Scientist: The target is N-(5'-phosphoribosyl)anthranilate isomerase from Verrucomicrobiota: MMLADVKVKCCGLTREEDVDLVLDLGADYCGFIVYPNSPRGLTLERAIQLAARVPESKRVLVDVAPTPDQIARYAASGFARIQLHGRGEETQGEIEGWASFSGPKRLWYAPRLRPGEPFPEAVLSSVDTILLDAFSSNQIGGTGQTGDWSGFAEFQRAYPATTWILAGGLNPQNVSEAIERSGARHIDVNSGVESAPGIKNPEKLQALFRVLKSDR

The starting design is a 65-residue minibinder: KEISKEMAQWMVGILKTAHEEGLAMTEKQKKEYEIVKDFRESNPGMDEEKSIEILRKLLQEVLDE

Co-folded model of the target and the binder:
């Protein structure tokens, strides 16, 4: 698989200049976090304002264990994708509730899984897309740690009808090996391309996209 | 595809907020909201747990169509 065929999400965007830069570099998705306890967290109003710079099909709104009120508002906010992280105790009914307003194609589900835990297949009846932070399923994306890439490959192989997104510690130095070992066709980058939480580093972003665009 | 009690609780909550705040709804969601609205109007003061179980069944009938 050519690295240029991998879809790239840049998450935790908090500044106009960082949004513009990742788009110019060719990001397939731009992530905006509205979870208040994230160091990259935005109000919904601020996330909408920033996202207005991004084509709707590339906009991803990110939260943790939302309420019904929040889901209703998120679905109406002009984001093509809504990425929801679990806390590890969600029932199937709750996840179905999260998907009920937009259907399985719009919801990106990020479960909290311990290493070695079997993936609960029932979730896949409600969502088409799973994001795995391969080292730290207990933390919300962009932890800066490298993940268990062979474990990701096992999930992707076991459930080939699902779209799998690899997250967790991806950076310009490890992304090529991560893709090779995981077989991922979709990746999520956050802290690995930052100077500080919520502040993207232009040199790291440029280096990342150079690796991903390995063409002549 | 089976609607659980929990899923119905979420659907009712989401539909209520979407309506109250004038948020966009699909035609299916508008139909689902009308079911919830008509039920609530016909059964004022009913216990919420009992209401959700009945609404679950009514919403399931729409899905099965």
């Amino acid at each position: 698989m050519m690295l240029a065929d991998v879809k790239v999400k840049c998450c935790g965007l908090t500044r106009e200049e960082d949004v513009d830069l990742v788009l110019d570099l060719g990001a397939d998705y731009c992530g905006f976090i509205v979870y208040p306890n994230s160091p990259r967290g935005l109000t919904l109003e601020r996330a909408i304002q920033l996202a207005a710079r991004v084509p709707e099909s590339k906009r991803v709104l990110v939260d943790v264990a939302p309420t019904p009120d929040q889901i209703a508002r998120y679905a109406a906010s002009g984001f093509a994708r809504i990425q929801l992280h679990g806390r590890g105790e969600e029932t199937q009914g709750e996840i179905e509730g999260w998907a009920s307003f937009s259907g399985p194609k719009r919801l990106w589900y990020a479960p909290r899984l311990r290493p070695g835990e079997p993936f609960p297949e029932a979730v896949l009846s409600s969502v088409d897309t799973i994001l795995l932070d391969a080292f730290s399923s207990n933390q919300i994306g962009g932890t800066g740690q490298t993940g268990d890439w062979s474990g990701f490959a096992e999930f992707q192989r076991a459930y080939p009808a699902t779209t799998w997104i690899l997250a967790g510690g991806l950076n310009p130095q490890n992304v090529s090996e991560a893709i090779e070992r995981s077989g991922a066709r979709h990746i999520d980058v956050n802290s690995g391309v930052e100077s500080a939480p919520g502040i993207k580093n232009p040199e790291k972003l440029q280096a990342l996209f150079r690796v991903l665009k390995s063409d002549r | 595809k089976e609607i659980s009690k929990e899923m119905a609780q979420w659907m009712v909550g989401i539909l209520k907020t979407a309506h109250e705040e004038g948020l966009a709804m699909t035609e299916k969601q508008k139909k689902e909201y009308e079911i919830v609205k008509d039920f609530r109007e016909s059964n004022p003061g009913m216990d919420e747990e009992k209401s959700i179980e009945i609404l679950r069944k009514l919403l399931q009938e729409v899905l099965d169509e």

How does it sit?

Colleague: Its first helix lies across a mostly helical patch of the target. Binder W10 and I14 meet a largely nonpolar surface that includes target P68, I71, W98 and F101. On either side, binder E6 hydrogen-bonds to target T91 and binder E21 forms a salt bridge with target R73. The following loop and second helix add L23 and Q29. All these structures and outcomes are computed, not measured, so real binding may differ.

Scientist: The first trial is Q29N. Binder Q29 rests against target F101 and hydrogen-bonds to its backbone. Is the variant predicted to bind worse than the start?

Colleague: No, they're comparable. The shorter N29 still touches F101 but loses the hydrogen bond, which suggests that bond is dispensable here. The starting design remains our template, the best so far.

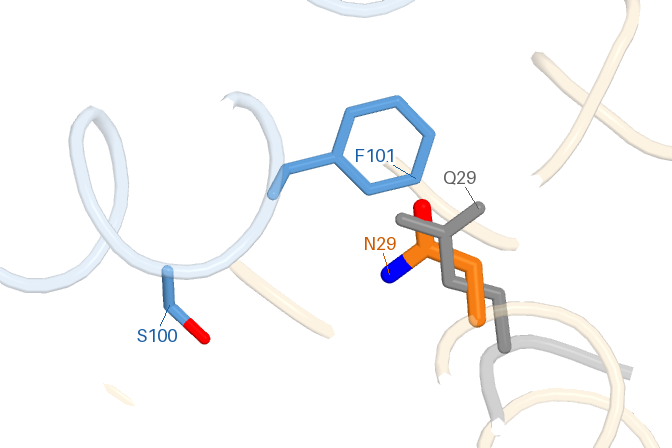
Q29N beside target S100 and F101, with the old side chain gray, the new one orange and target residues blue. Throughout, dashed lines are the polar contacts of just the one model drawn; only those that persist from model to model count as bonds in the text.

Scientist: Next is E21D/L23R. Binder E21 pairs with target R73, while L23 lies against A72, R73 and A76. Is this modelled as harmful or helpful to the complex?

Colleague: Very harmful, so the template stays. The variant has no reliable placement on the target. Aspartate may be too short for the salt bridge, and arginine may be repelled by R73, but their effects can't be separated.

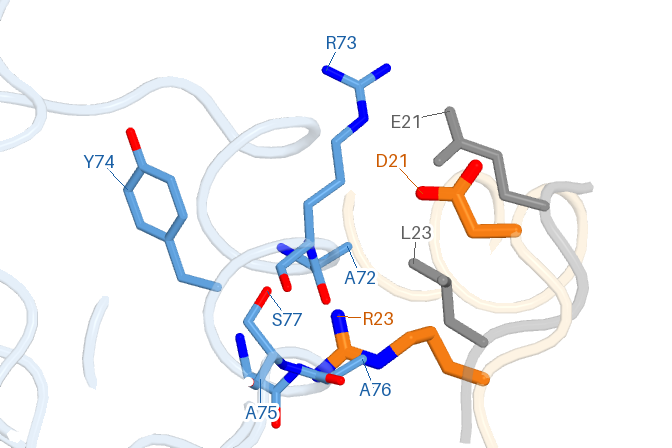
E21D/L23R overlaid on the template's pose, with target A72, R73 and A76 among the residues drawn.

Scientist: In A24S/Q29L, the binder changes a loop alanine that grazes target A76 and the glutamine bonded to F101's backbone. What does that do to predicted binding?

Colleague: It weakens it greatly, leaving the pose uncertain, and neither mutation is kept. Leucine can't make that hydrogen bond, but Q29N lost it harmlessly, so that alone is a poor explanation. Either mutation could be responsible.

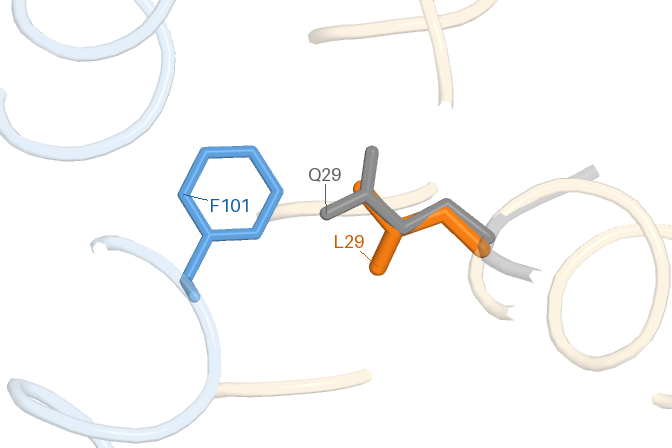
Q29L beside target F101.

Scientist: Binder T17, in the first helix, touches target D69 and A72 and hydrogen-bonds to D69. Does T17A leave predicted binding intact?

Colleague: Yes, essentially untouched, and the template is unchanged. A17 keeps only the contact with D69. Binder E21 now lies against R73, but also near the like-charged D69. Alanine's preference for helices may offset the lost bond.

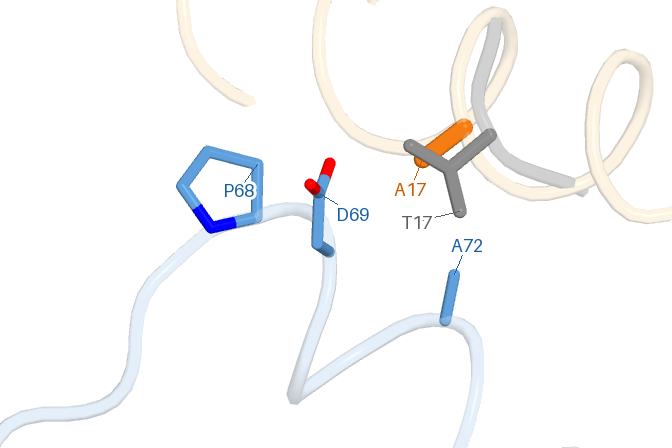
T17A with target P68, D69 and A72.

Scientist: One helical turn from I14, binder A18 only brushes target A72 and F101. Is A18L expected to bind worse than the template?

Colleague: Yes, worse, so we keep alanine. L18 makes fuller contact with both residues, but binder W10 loses target E94 and binder L23 loses A72. The extra bulk probably pushes its neighbours out of position.

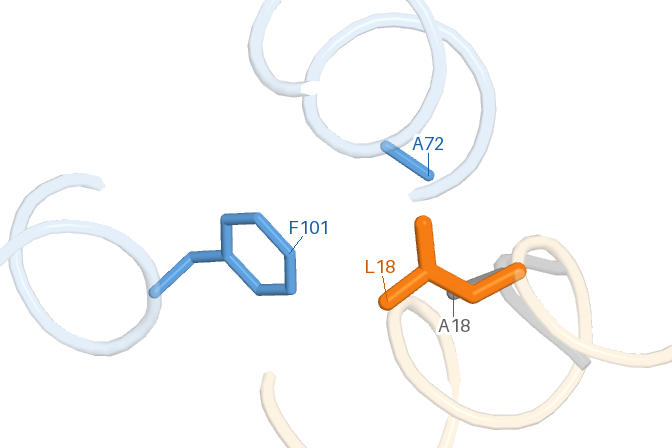
A18L next to target A72 and F101.

Scientist: T17A/Q29N combines earlier mutations, replacing the binder side chains that hydrogen-bond to target D69 and F101. Do the predictions call it harmful or helpful?

Colleague: Helpful, and it becomes the template. A17 still touches D69 and N29 still touches F101, without either bond. Binder E21 shifts as it did with T17A, and W10 loses target G97. Each mutation was neutral alone, so the gain seems to need both, though the contacts don't show why.

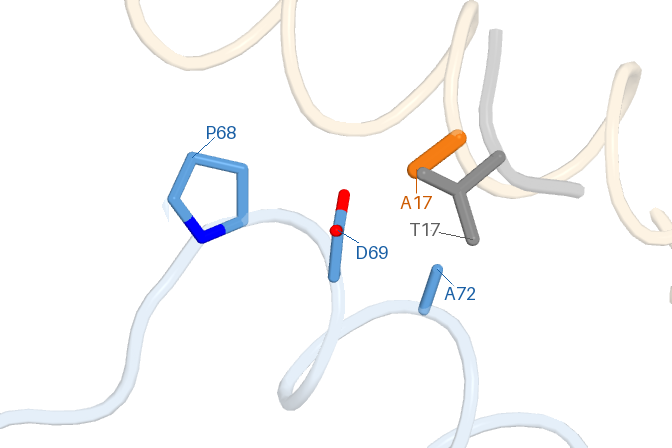
The T17A mutation of the pair, with target P68, D69 and A72.

Scientist: Back in the binder's loop, L23 covers target A72, R73 and A76. What does L23Y do to modelled binding?

Colleague: Nothing notable; it holds steady, and leucine stays. Y23 keeps A72 and R73 but not A76. Binder K28 gains a hydrogen bond to the backbone of target S100, while W10 loses T67 and I71. Those changes may roughly cancel.

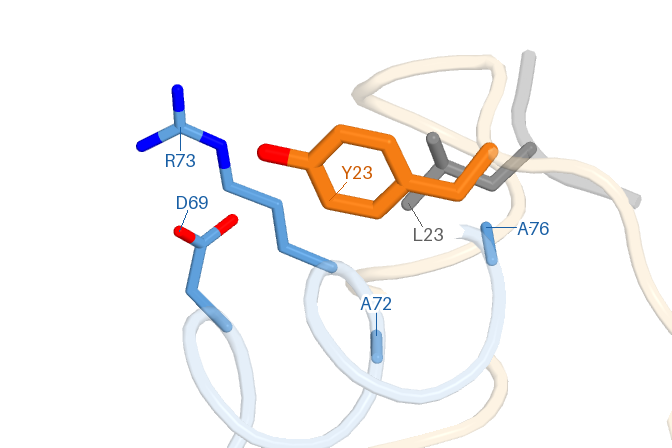
L23Y with target D69, A72, R73 and A76.

Scientist: Binder G13, in the first helix, makes only glancing contact with target P68. Does G13A leave computed binding intact?

Colleague: Yes, and it improves it, so A13 joins the template. The new methyl group sits against the proline ring, although binder W10 loses target T67. Alanine plausibly fills a small nonpolar gap and also steadies the helix, which glycine tends to loosen.

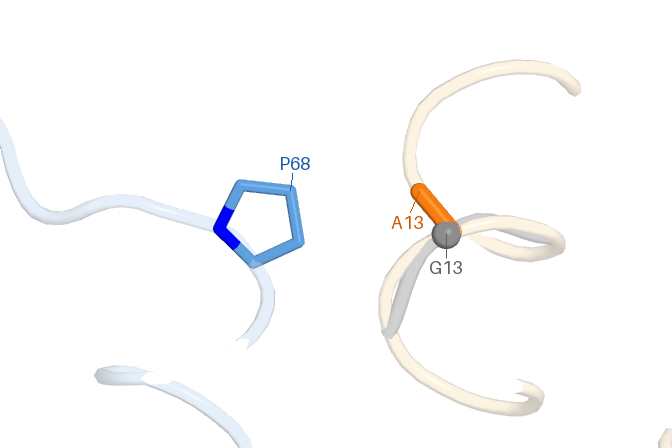
G13A beside target P68.

Scientist: Its neighbour, binder I14, nestles among target P68, I71, A72 and F101. Is I14V predicted to be a worse binder than the template?

Colleague: Yes, worse, and isoleucine stays. V14 reaches the same residues. Binder W10 picks up target T67 and G97, and M7 loses G93. With one carbon fewer, valine probably fills the hollow less completely, even though its partners are unchanged.

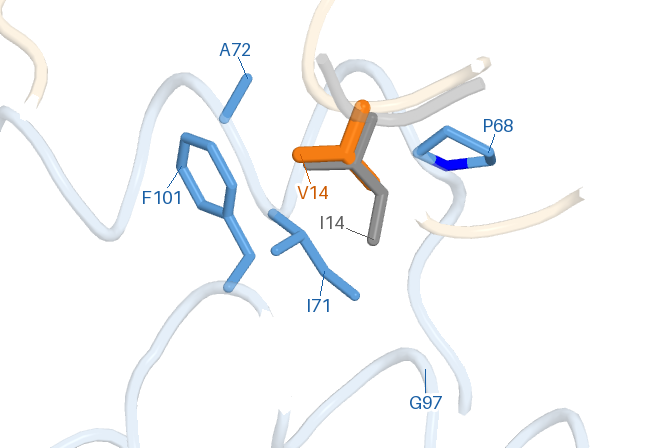
I14V among target P68, I71, A72, G97 and F101.

Scientist: In the template, binder W10 contacts target P68, I71, E94 and W98. Is W10F expected to harm or help the complex?

Colleague: To harm it, so we retain tryptophan. F10 keeps P68 and E94 but no longer reaches I71 or W98, and binder M11 loses target S100. Being aromatic apparently isn't enough: the larger indole seems necessary to span this surface.

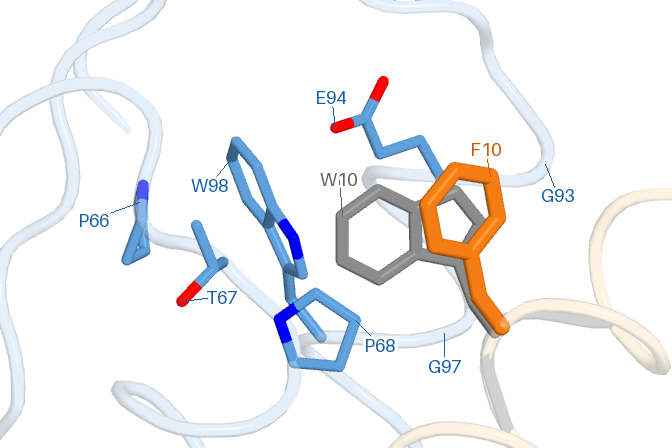
W10F with nearby target residues, including P68, E94 and W98.

Scientist: I14T returns to the binder isoleucine that meets target P68, I71, A72 and F101. What does it do to predicted binding?

Colleague: It weakens it, and the template stands. T14 retains A72 and F101 but loses P68 and I71, while binder W10 again gains T67 and G97. Threonine is about valine's size and brings a hydroxyl into nonpolar surroundings. Together, the two trials suggest this site needs isoleucine's hydrophobic bulk.

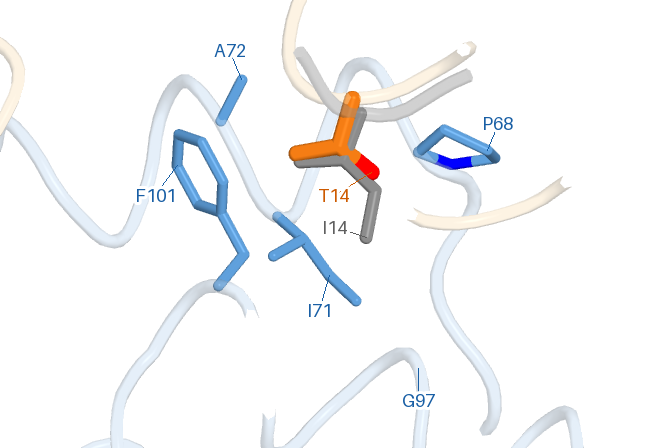
I14T surrounded by target P68, I71, A72, G97 and F101.

Scientist: Binder A13 now rests on target P68. Does A13E leave modelled binding intact?

Colleague: No, it impairs binding, so A13 stays. E13 still touches P68, and the contacts don't explain the decline. Perhaps a carboxylate is unwelcome beside the nonpolar proline and near the target's acidic D69. Alanine outperforms both the smaller and the larger residue tried here.

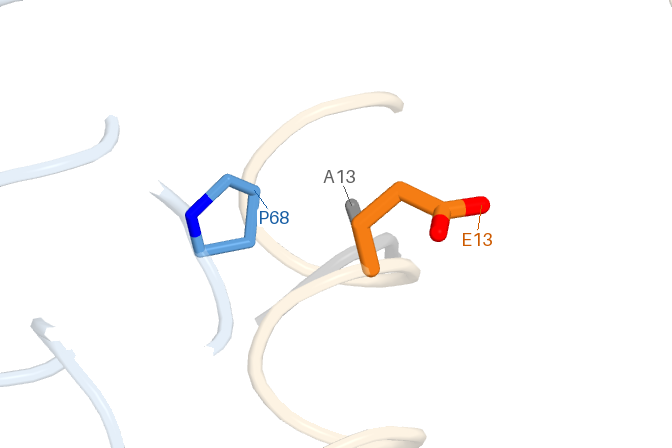
A13E next to target P68.

Scientist: One turn along, binder A17 lies against target D69. Is A17G computed to bind worse than the template?

Colleague: Yes, far worse, and it isn't adopted. G17 hardly reaches D69, and binder M7 loses target G93. Threonine and alanine both serve here, so the likely trouble is having no side chain, which removes contact and makes the helix more flexible.

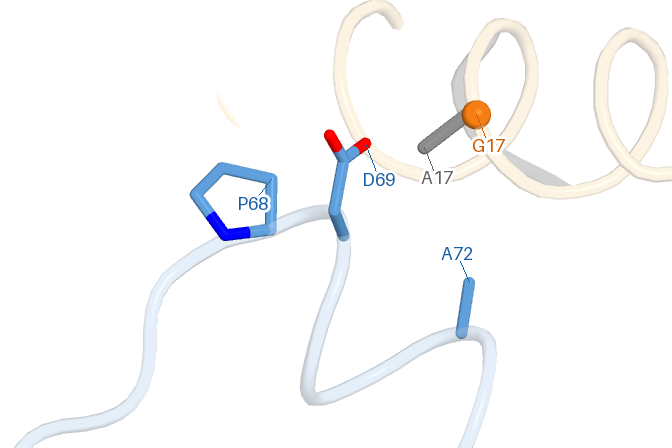
A17G with target P68, D69 and A72.

Scientist: S4Y/K28M changes the binder's fringes. S4, in a loop, skims target G93, and K28, in the second helix, skims S100. Harmful or helpful, by the predictions?

Colleague: Very harmful, so the template holds. No dependable pose emerges, leaving no new contacts to interpret. Tyrosine might crowd the edge, or losing lysine's charge might matter, but this pair doesn't distinguish them.

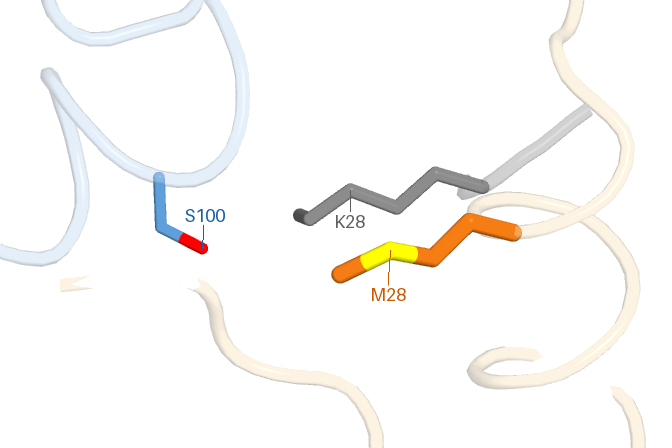
K28M near target S100, with the variant overlaid on the template's pose.

Scientist: Then S4R/A17G replaces the binder serine at the edge of target G93 and the alanine against D69. What happens to predicted binding?

Colleague: It weakens sharply, with no trustworthy placement, and neither mutation is carried forward. A17G was already very damaging alone and could account for this. S4R doesn't rescue it, but its own effect is unknown.

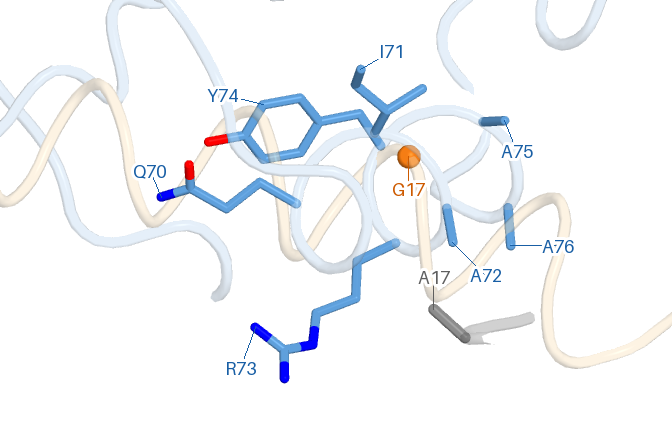
A17G overlaid on the template's pose, with target residues Q70 through A76.

Scientist: Binder E32, in the second helix, has no consistent contact with the target. Does E32F leave expected binding intact?

Colleague: Yes, and it improves it, giving a new template. F32 itself only grazes target S100. However, binder M25 now meets F101, and N29 gains a hydrogen bond to F101's backbone. The benefit may be indirect, with the ring helping to settle the loop and second helix against the target.

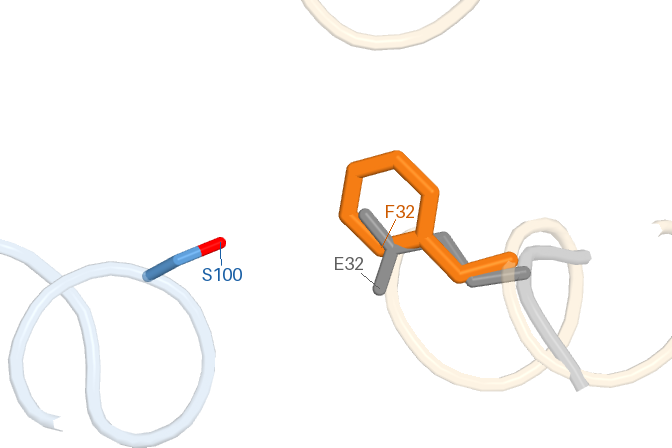
E32F near target S100.

Scientist: Which design is best overall?

Colleague: That last template, carrying G13A/T17A/Q29N/E32F. It is predicted to bind far better than the start, with a confidently modelled interface. Its sequence is: KEISKEMAQWMVAILKAAHEEGLAMTEKNKKFYEIVKDFRESNPGMDEEKSIEILRKLLQEVLDE

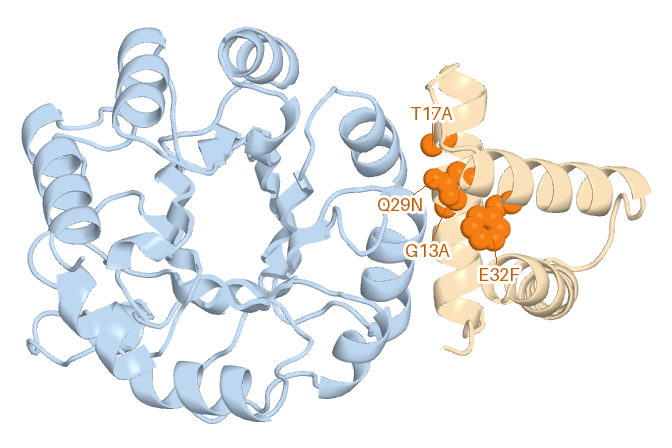
The final complex, with the target pale blue, the binder pale orange and side chains that differ from the start as orange spheres.

Scientist: So what does this target want from a binder?

Colleague: The predictions favor a helix with a well-fitted hydrophobic centre. Binder position 10 wants tryptophan, reaching target I71 and W98, and position 14 wants isoleucine, among P68, I71, A72 and F101. Around them, small side chains do well: alanine at 13 against P68, at 17 against D69 and at 18 against F101.

Binder L15, M25 and N29 also gather around target F101, apparently helped by phenylalanine at 32. Position 23 accepts leucine or tyrosine over A72 and R73. The best design keeps the polar links from binder E6 to target T91 and from binder E21 to target R73, though neither is tested alone.

The predictions argue against shrinking positions 10 or 14, putting glycine at 13 or 17, and placing glutamate at 13 or leucine at 18. They also discourage E21D/L23R, A24S/Q29L and S4Y/K28M as pairs, without showing which mutation in each is at fault.